The target was the ComE-like DNA-binding protein of Halomonas, a DNA uptake protein, or possibly one domain of it.

Target sequence: MASQARDCIDLNSASVERLDELPHVGPARAEDIVRGRPWASPDELTRIGGIGSGRFEDIQESGLLCR

The site was a largely helical surface mixing acidic, basic and nonpolar side chains, and the binder was an antibody Fv.

Starting design: VH: EVQLQQSGVELVRAGSSVKMSCKASGYTFTEYFMNWVKQRPGQGLEWIGYNYPGEDYTAYNEKFKGKTTLTVDKSSSTAYMQLRSLTSEDSAVYFCARSEYFDGSSAMAYWGQGTTLTVSS VL: DIQMTQIPSSLSASLGDRVSISCRASQDIDDVLNWYQQKPDGTIKLLIYFASNLQSGVPSRFSGSGSGTDYSLTISNLEQEDIATYFCQQSDSSPRTFGGGTKLEIK

Structure prediction before any mutation:
Amino acid sequence: MASQARDCIDLNSASVERLDELPHVGPARAEDIVRGRPWASPDELTRIGGIGSGRFEDIQESGLLCR
Amino acid sequence: EVQLQQSGVELVRAGSSVKMSCKASGYTFTEYFMNWVKQRPGQGLEWIGYNYPGEDYTAYNEKFKGKTTLTVDKSSSTAYMQLRSLTSEDSAVYFCARSEYFDGSSAMAYWGQGTTLTVSS
Amino acid sequence: DIQMTQIPSSLSASLGDRVSISCRASQDIDDVLNWYQQKPDGTIKLLIYFASNLQSGVPSRFSGSGSGTDYSLTISNLEQEDIATYFCQQSDSSPRTFGGGTKLEIK
């Protein structure tokens, strides 16, 4: 619901620049997200190098991802 | 074997434009990000931007927006960089380089040989 | 932009020596740090990715270490072919940025 003034970030369609807005996601991890499409659920992000359960929890708690 | 073959040396006048190429082979062109990197004589490296041909996506270092246009031709597996309004500051060697994925690094594992651009008054 | 500071800017060493090159980022880059070698003929290759992983085909005398803001490249048992300029590079924040380079010469 944080995205009423802005759309939420969709792992399967967002630009690298939008993905870069996620906590712990810079250019390198955003590229990995793009190349790993499609994502069935956000918890699959832990497959990306450097995103463990703790960082994934931060991403989830940001409220930026589409449900 | 992955290869990136860049176009040849360019000698151009200030104020003009130039377009250089990077032809990729040995892999599926649409599956990887293609970067461009500038190296001025005796100086370090600057990242310019990239294309991701699979989604027709382009991103630029803010410093190079307005100076550069990055395009791809998927049918020929070729990336292009155009530089406009050339000045002596644009004299450099320009490299293309392919990024890897899923290792969390976005490291550029494969590099072209470089294209030398000299801008004359 | 993240500033990447490499020290030293140049160094001279003997065959068989161990040398280390320092790379410091202006903020934590979470190990998203790569090392490249540029030979005198201008060709560039990847040596180390994600701070410490050795790229395929690179001799094991190269190693990377560090975390947070401070990283290093170590070359043990220097060989003549190691004459090159070495660059670190971060991809944790846009735009990706390189260190200023370290020119290595063999006495």

Binder residues are marked VH or VL and numbered sequentially along each chain; unmarked residues belong to the target. Initially, the VH loops covered V16, E31, D32, V34 and R35, while VL reached A28, R29 and R55. All structures were modelled, and their effects on binding were computed rather than measured.

## Round 1

The first variant was VH F33->Y + VL S91->G. The phenylalanine had nestled among V16, E31, V34 and R35, and the serine had shared a backbone hydrogen bond with A28. The pair scored below the starting design, which remained the running best. No reliable pose emerged, but an added hydroxyl may have crowded the ring's niche, or glycine loosened the VL loop.

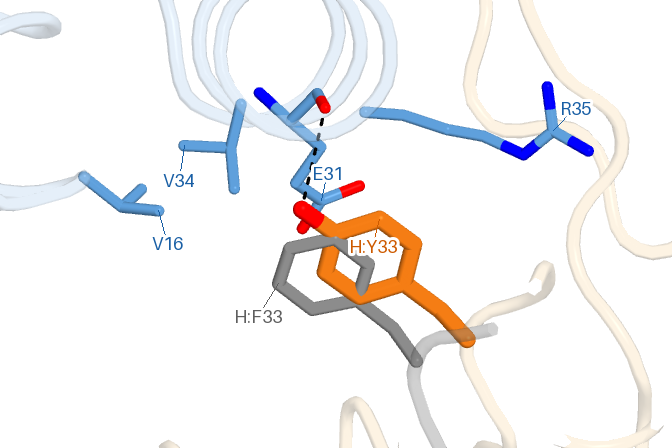
VH F33->Y beside V16, E31, V34 and R35, with the old side chain gray, the new one orange and the target blue. Only one of the repeated predictions is pictured each time, with dashes for its possible hydrogen bonds; the text follows the consensus of the predictions, so the two can differ.

## Round 2

VH F33->Q + VH Y52->E + VH G104->D replaced two rings lying against V34 and R35, and a glycine whose backbone hydrogen-bonded to D32. This was expected to hurt and was dropped. The complex could not be modelled confidently; plausibly, the polar replacements sacrificed aromatic packing.

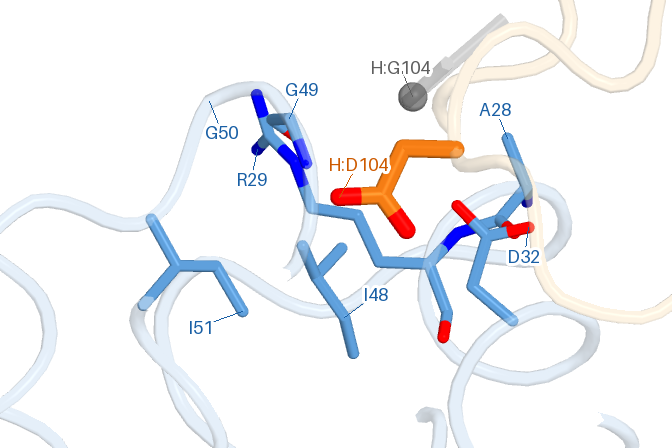
VH G104->D laid onto the earlier pose, near D32, I48 and G49.

## Round 3

VH D103->N + VH S105->R + VL S94->D changed three marginal contacts. The aspartate had grazed D32 and G49, the VH serine A28, and the VL serine D20 and P27. The variant scored far above the start and became the running best.

The pose shifted. VL D94 lay against P27 and hydrogen-bonded to the A28 backbone, while VH N103 only brushed R47, and VH R105 brushed D32 and R47. VH Y50 gained packing on P27 and a hydrogen bond to its backbone, and VH Y32 met R35. In exchange, VH E55 lost its salt bridge to R37, and VH F102 left D32. Aspartate suits the exposed backbone amides at a helix's start, which may explain part of the gain, though no substitution was tested alone.

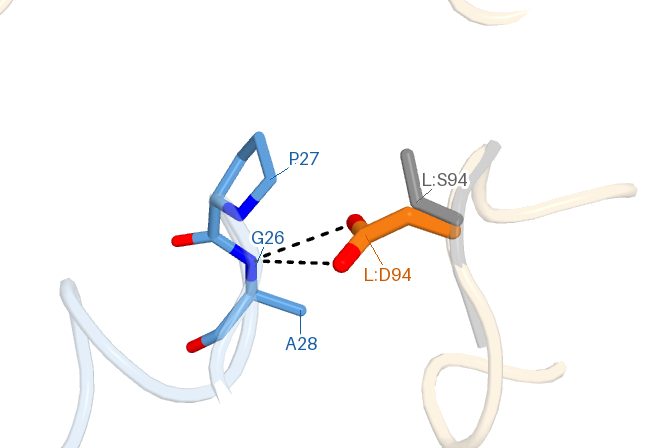
VL S94->D near G26, P27 and A28, with the old binder laid onto the new pose.

## Round 4

Next came VH Y32->W + VH S99->T. The tyrosine had packed against and hydrogen-bonded to R35, and the serine had hydrogen-bonded to E31. Computed to be favorable, both substitutions were carried forward. Tryptophan kept the packing without the hydrogen bond, while threonine kept its bond and added packing on E31. The broader ring, the extra methyl group or both probably improved the fit.

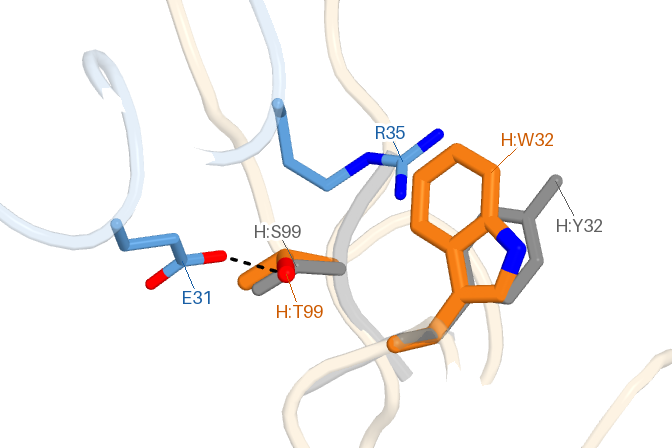
VH Y32->W + VH S99->T with E31 and R35.

## Round 5

VH Y50->I + VH Y57->L + VH Y101->F exchanged three tyrosines. The first had held P27, the second had covered V16 and E17 while hydrogen-bonding to D20, and the third had rested on D32, R35 and G36. The set was expected to hurt greatly and was discarded. Its pose was uncertain, but removing the hydroxyls that served P27 and D20 was a likely cost.

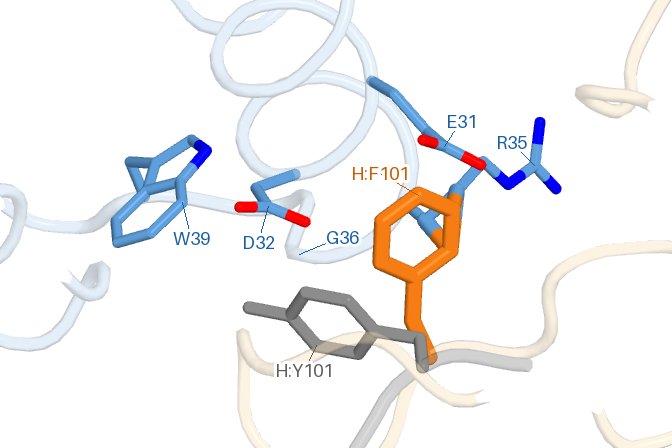
VH Y101->F beside D32, R35 and G36.

## Round 6

In VH Y57->I + VH T99->S + VL D92->N, the old tyrosine had contacted V16, E17 and D20, the threonine had contacted E31, and the aspartate had formed salt bridges with R29 and R55. The variant scored far below the running best. Without a dependable pose, the loss could not be divided among the ring, the methyl group and the charge.

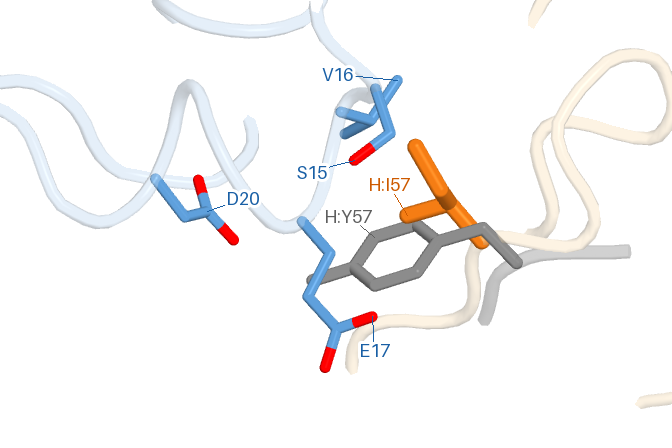
VH Y57->I placed on the earlier pose, near V16, E17 and D20.

## Round 7

VL D92->G + VL D94->N removed two carboxylates, one paired with R29 and R55, the other seated against G26, P27 and A28. The change was computed to be strongly unfavorable and was not kept. Glycine retained only a backbone hydrogen bond to R29, while asparagine kept the P27 and A28 contacts but lost G26. Losing the side chain that engaged both arginines probably mattered, although the asparagine may have contributed.

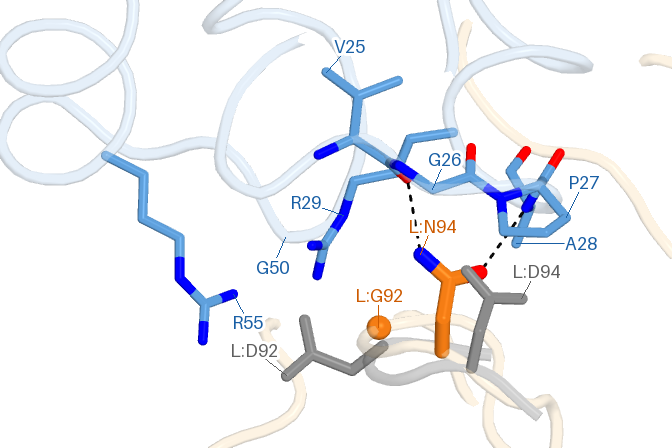
VL D92->G + VL D94->N with P27, A28, R29 and R55.

## Round 8

VH Y50->R + VH Y101->R + VH S106->Q altered the ring on P27, the ring on D32, R35 and G36, and a serine hydrogen-bonded to D32. It scored far below the running best, with no trustworthy pose. Flexible arginines may have replaced flat rings poorly, especially beside the positive R35.

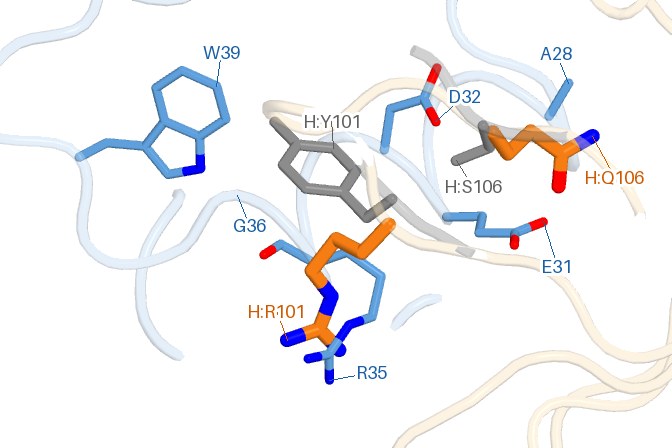
VH Y101->R + VH S106->Q overlaid on the earlier pose, near D32, R35 and G36.

## Round 9

VL D92->N was now tried alone, at the aspartate bridging R29 and R55. It scored about level with the running best and was not adopted. Asparagine kept the backbone bond to R29 and replaced the salt bridges with hydrogen bonds to both arginines. A polar partner apparently sufficed, which suggested that the VH substitutions drove the loss in round 6.

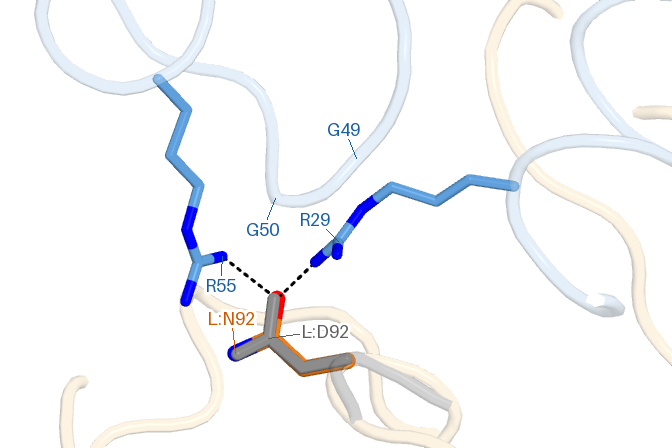
VL D92->N with R29 and R55.

## Round 10

VH Y50->F + VH S106->G + VL D94->L removed groups that had hydrogen-bonded to the P27 backbone, D32 and the A28 backbone, respectively. The combination was computed to be highly unfavorable and was set aside. Its contacts were unresolved, but polar target groups may have been left without partners.

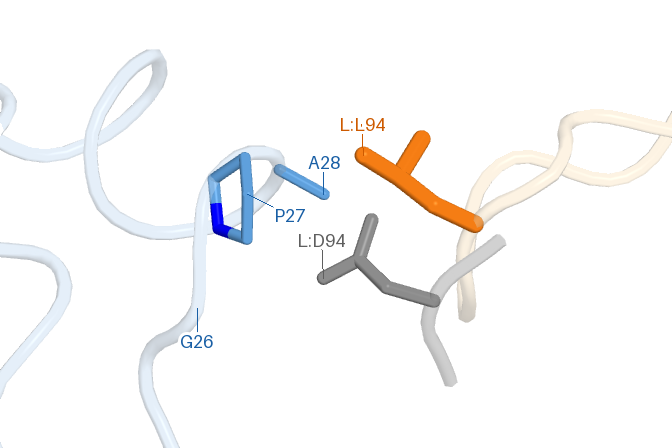
VL D94->L beside G26, P27 and A28.

## Round 11

VH F33->Y + VH G104->F enlarged the ring among V16, E31, V34 and R35, and the glycine that now shared a backbone hydrogen bond with G49. Expected to hurt badly, the pair was rejected. No convincing pose was found, so crowding at either position remained a conjecture.

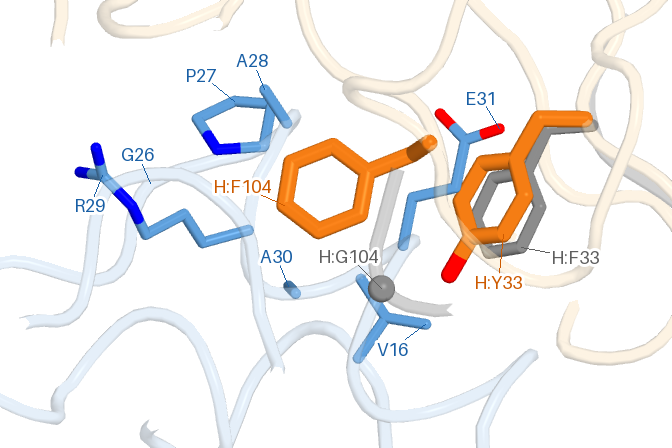
VH F33->Y + VH G104->F laid onto the earlier pose, near V16, A28 and E31.

## Round 12

VH E55->M + VH Y57->V changed neighbors on one loop. The glutamate had touched S15 and V16 and hydrogen-bonded to the V16 backbone, while the tyrosine had spanned V16, E17 and D20. The variant scored far below the running best and could not be placed reliably. Neither replacement seemed able to supply the same hydrogen bonds.

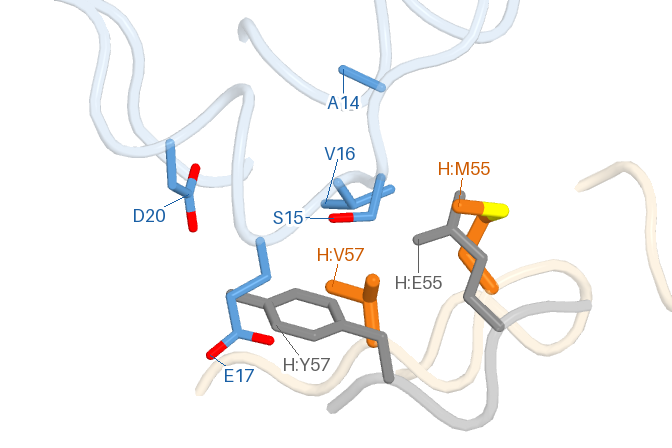
VH E55->M + VH Y57->V on the earlier pose, with S15, V16, E17 and D20.

## Round 13

VH S106->R + VL S91->N replaced one serine bonded to D32 and another that skimmed A28. This was computed to be very unfavorable, and the serines stayed. Although arginine could in principle pair with D32, no clear pose formed, perhaps for lack of room.

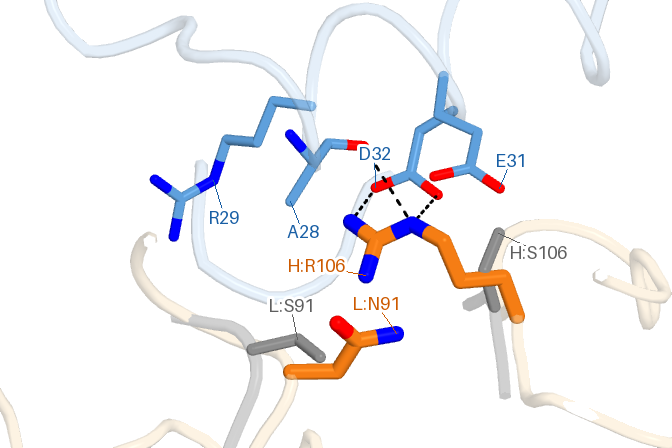
VH S106->R + VL S91->N near A28, R29, E31 and D32.

## Round 14

VH W32->Y + VL D94->S restored two starting residues, removing the tryptophan on R35 and the aspartate at G26, P27 and A28. The reversal was expected to hurt severely and was dropped. Its pose was unreliable, but the result implied that at least one of the removed residues mattered.

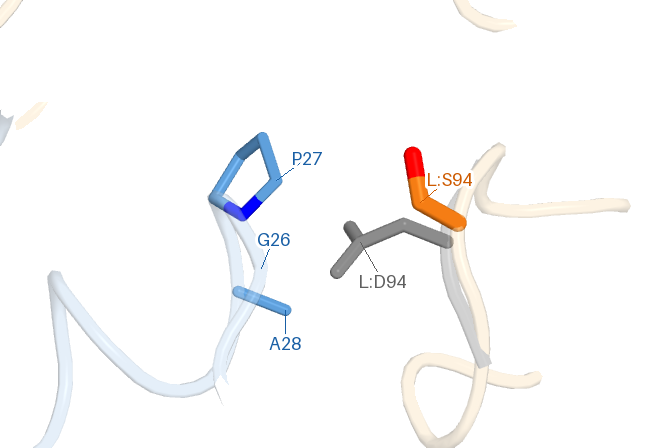
VL D94->S superimposed on the earlier pose, beside G26, P27 and A28.

## Round 15

VL D30->N neutralized an aspartate that had originally paired with R29 and R55 but by now rested on G50. It scored above the running best and took its place. Asparagine made only glancing contact with G50 and R55, so the contacts did not explain the gain.

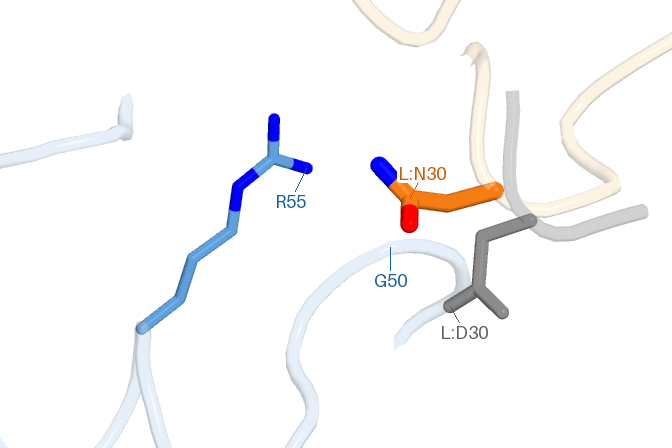
VL D30->N with G50 and R55.

## Round 16

VH Y57->G + VL D94->E removed the tyrosine at V16, E17 and D20 and lengthened the acid at G26, P27 and A28. The pair was computed to be unfavorable and was not retained. Glutamate preserved the aspartate's contacts, but glycine scarcely reached V16 and E17. VH T58 gained a backbone hydrogen bond to E17, while VH E55 lost its V16 packing and VL R96 its salt bridge to E31. The missing ring seemed the likelier cause.

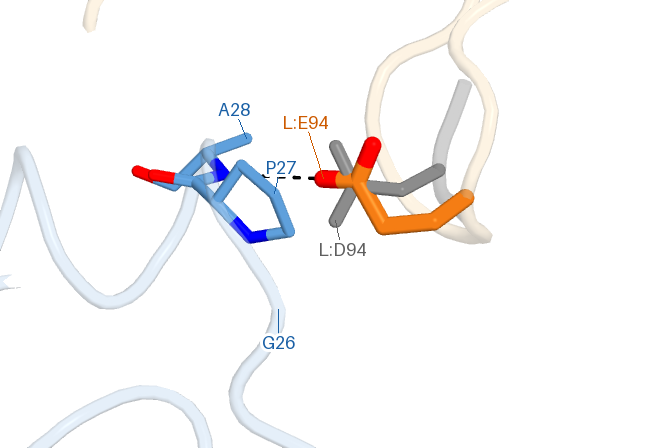
VL D94->E against G26, P27 and A28.

## Round 17

VH F102->Y added a hydroxyl to a ring that no longer had a lasting target contact. The substitution was computed to be roughly neutral, and phenylalanine stayed. Tyrosine found no steady partner either, which probably explained the indifference.

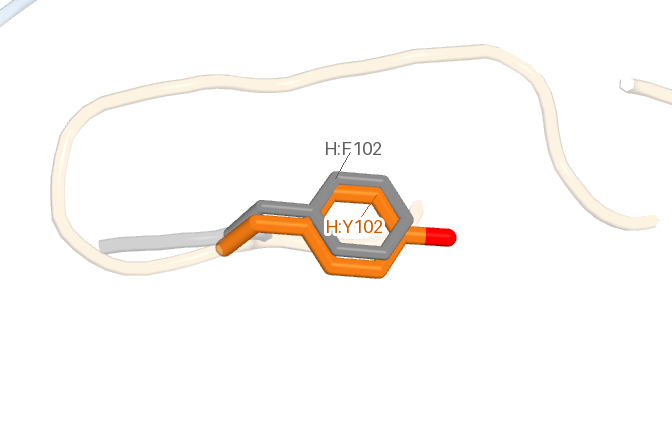
VH F102->Y, with no target residue near enough to draw.

## What the predictions favored

The overall best design came from round 15: VH: EVQLQQSGVELVRAGSSVKMSCKASGYTFTEWFMNWVKQRPGQGLEWIGYNYPGEDYTAYNEKFKGKTTLTVDKSSSTAYMQLRSLTSEDSAVYFCARTEYFNGRSAMAYWGQGTTLTVSS VL: DIQMTQIPSSLSASLGDRVSISCRASQDINDVLNWYQQKPDGTIKLLIYFASNLQSGVPSRFSGSGSGTDYSLTISNLEQEDIATYFCQQSDSDPRTFGGGTKLEIK

It carried VH Y32->W + VH S99->T + VH D103->N + VH S105->R + VL D30->N + VL S94->D, scored far above the start, and had a confidently predicted interface.

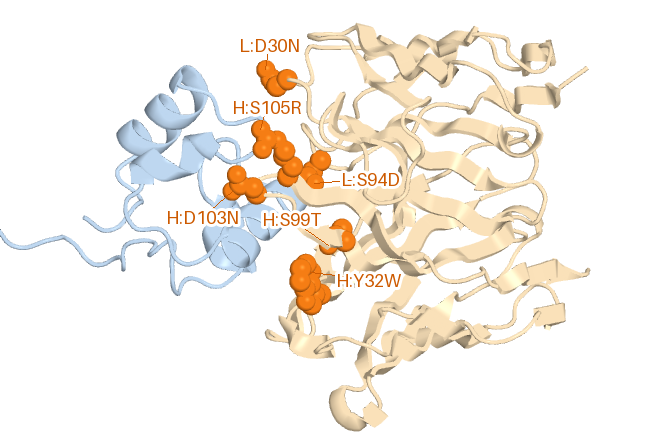
The final complex, with the target pale blue, the binder pale orange and side chains differing from the start as orange spheres.

The predictions favored aromatic cover over V16 and the helix from E31 to G36, supplied by VH W32, VH F33, VH Y52 and VH Y101. They also favored side chains that both packed and hydrogen-bonded: VH Y50 at P27, VH E55 at V16, VH Y57 at V16, E17 and D20, VH T99 at E31, and VL D94 at G26 to A28. VL R96 supplied a positive partner for E31, while R29 and R55 accepted either aspartate or asparagine at VL 92. Asparagine was preferred to aspartate at VL 30.

Since most substitutions came in groups, the cautions were less certain position by position. The predictions argued against trading interface rings for aliphatic or charged residues, stripping hydrogen-bond partners from P27 and A28, placing tyrosine at VH 33, and adding bulk at VH G104 or VH S106.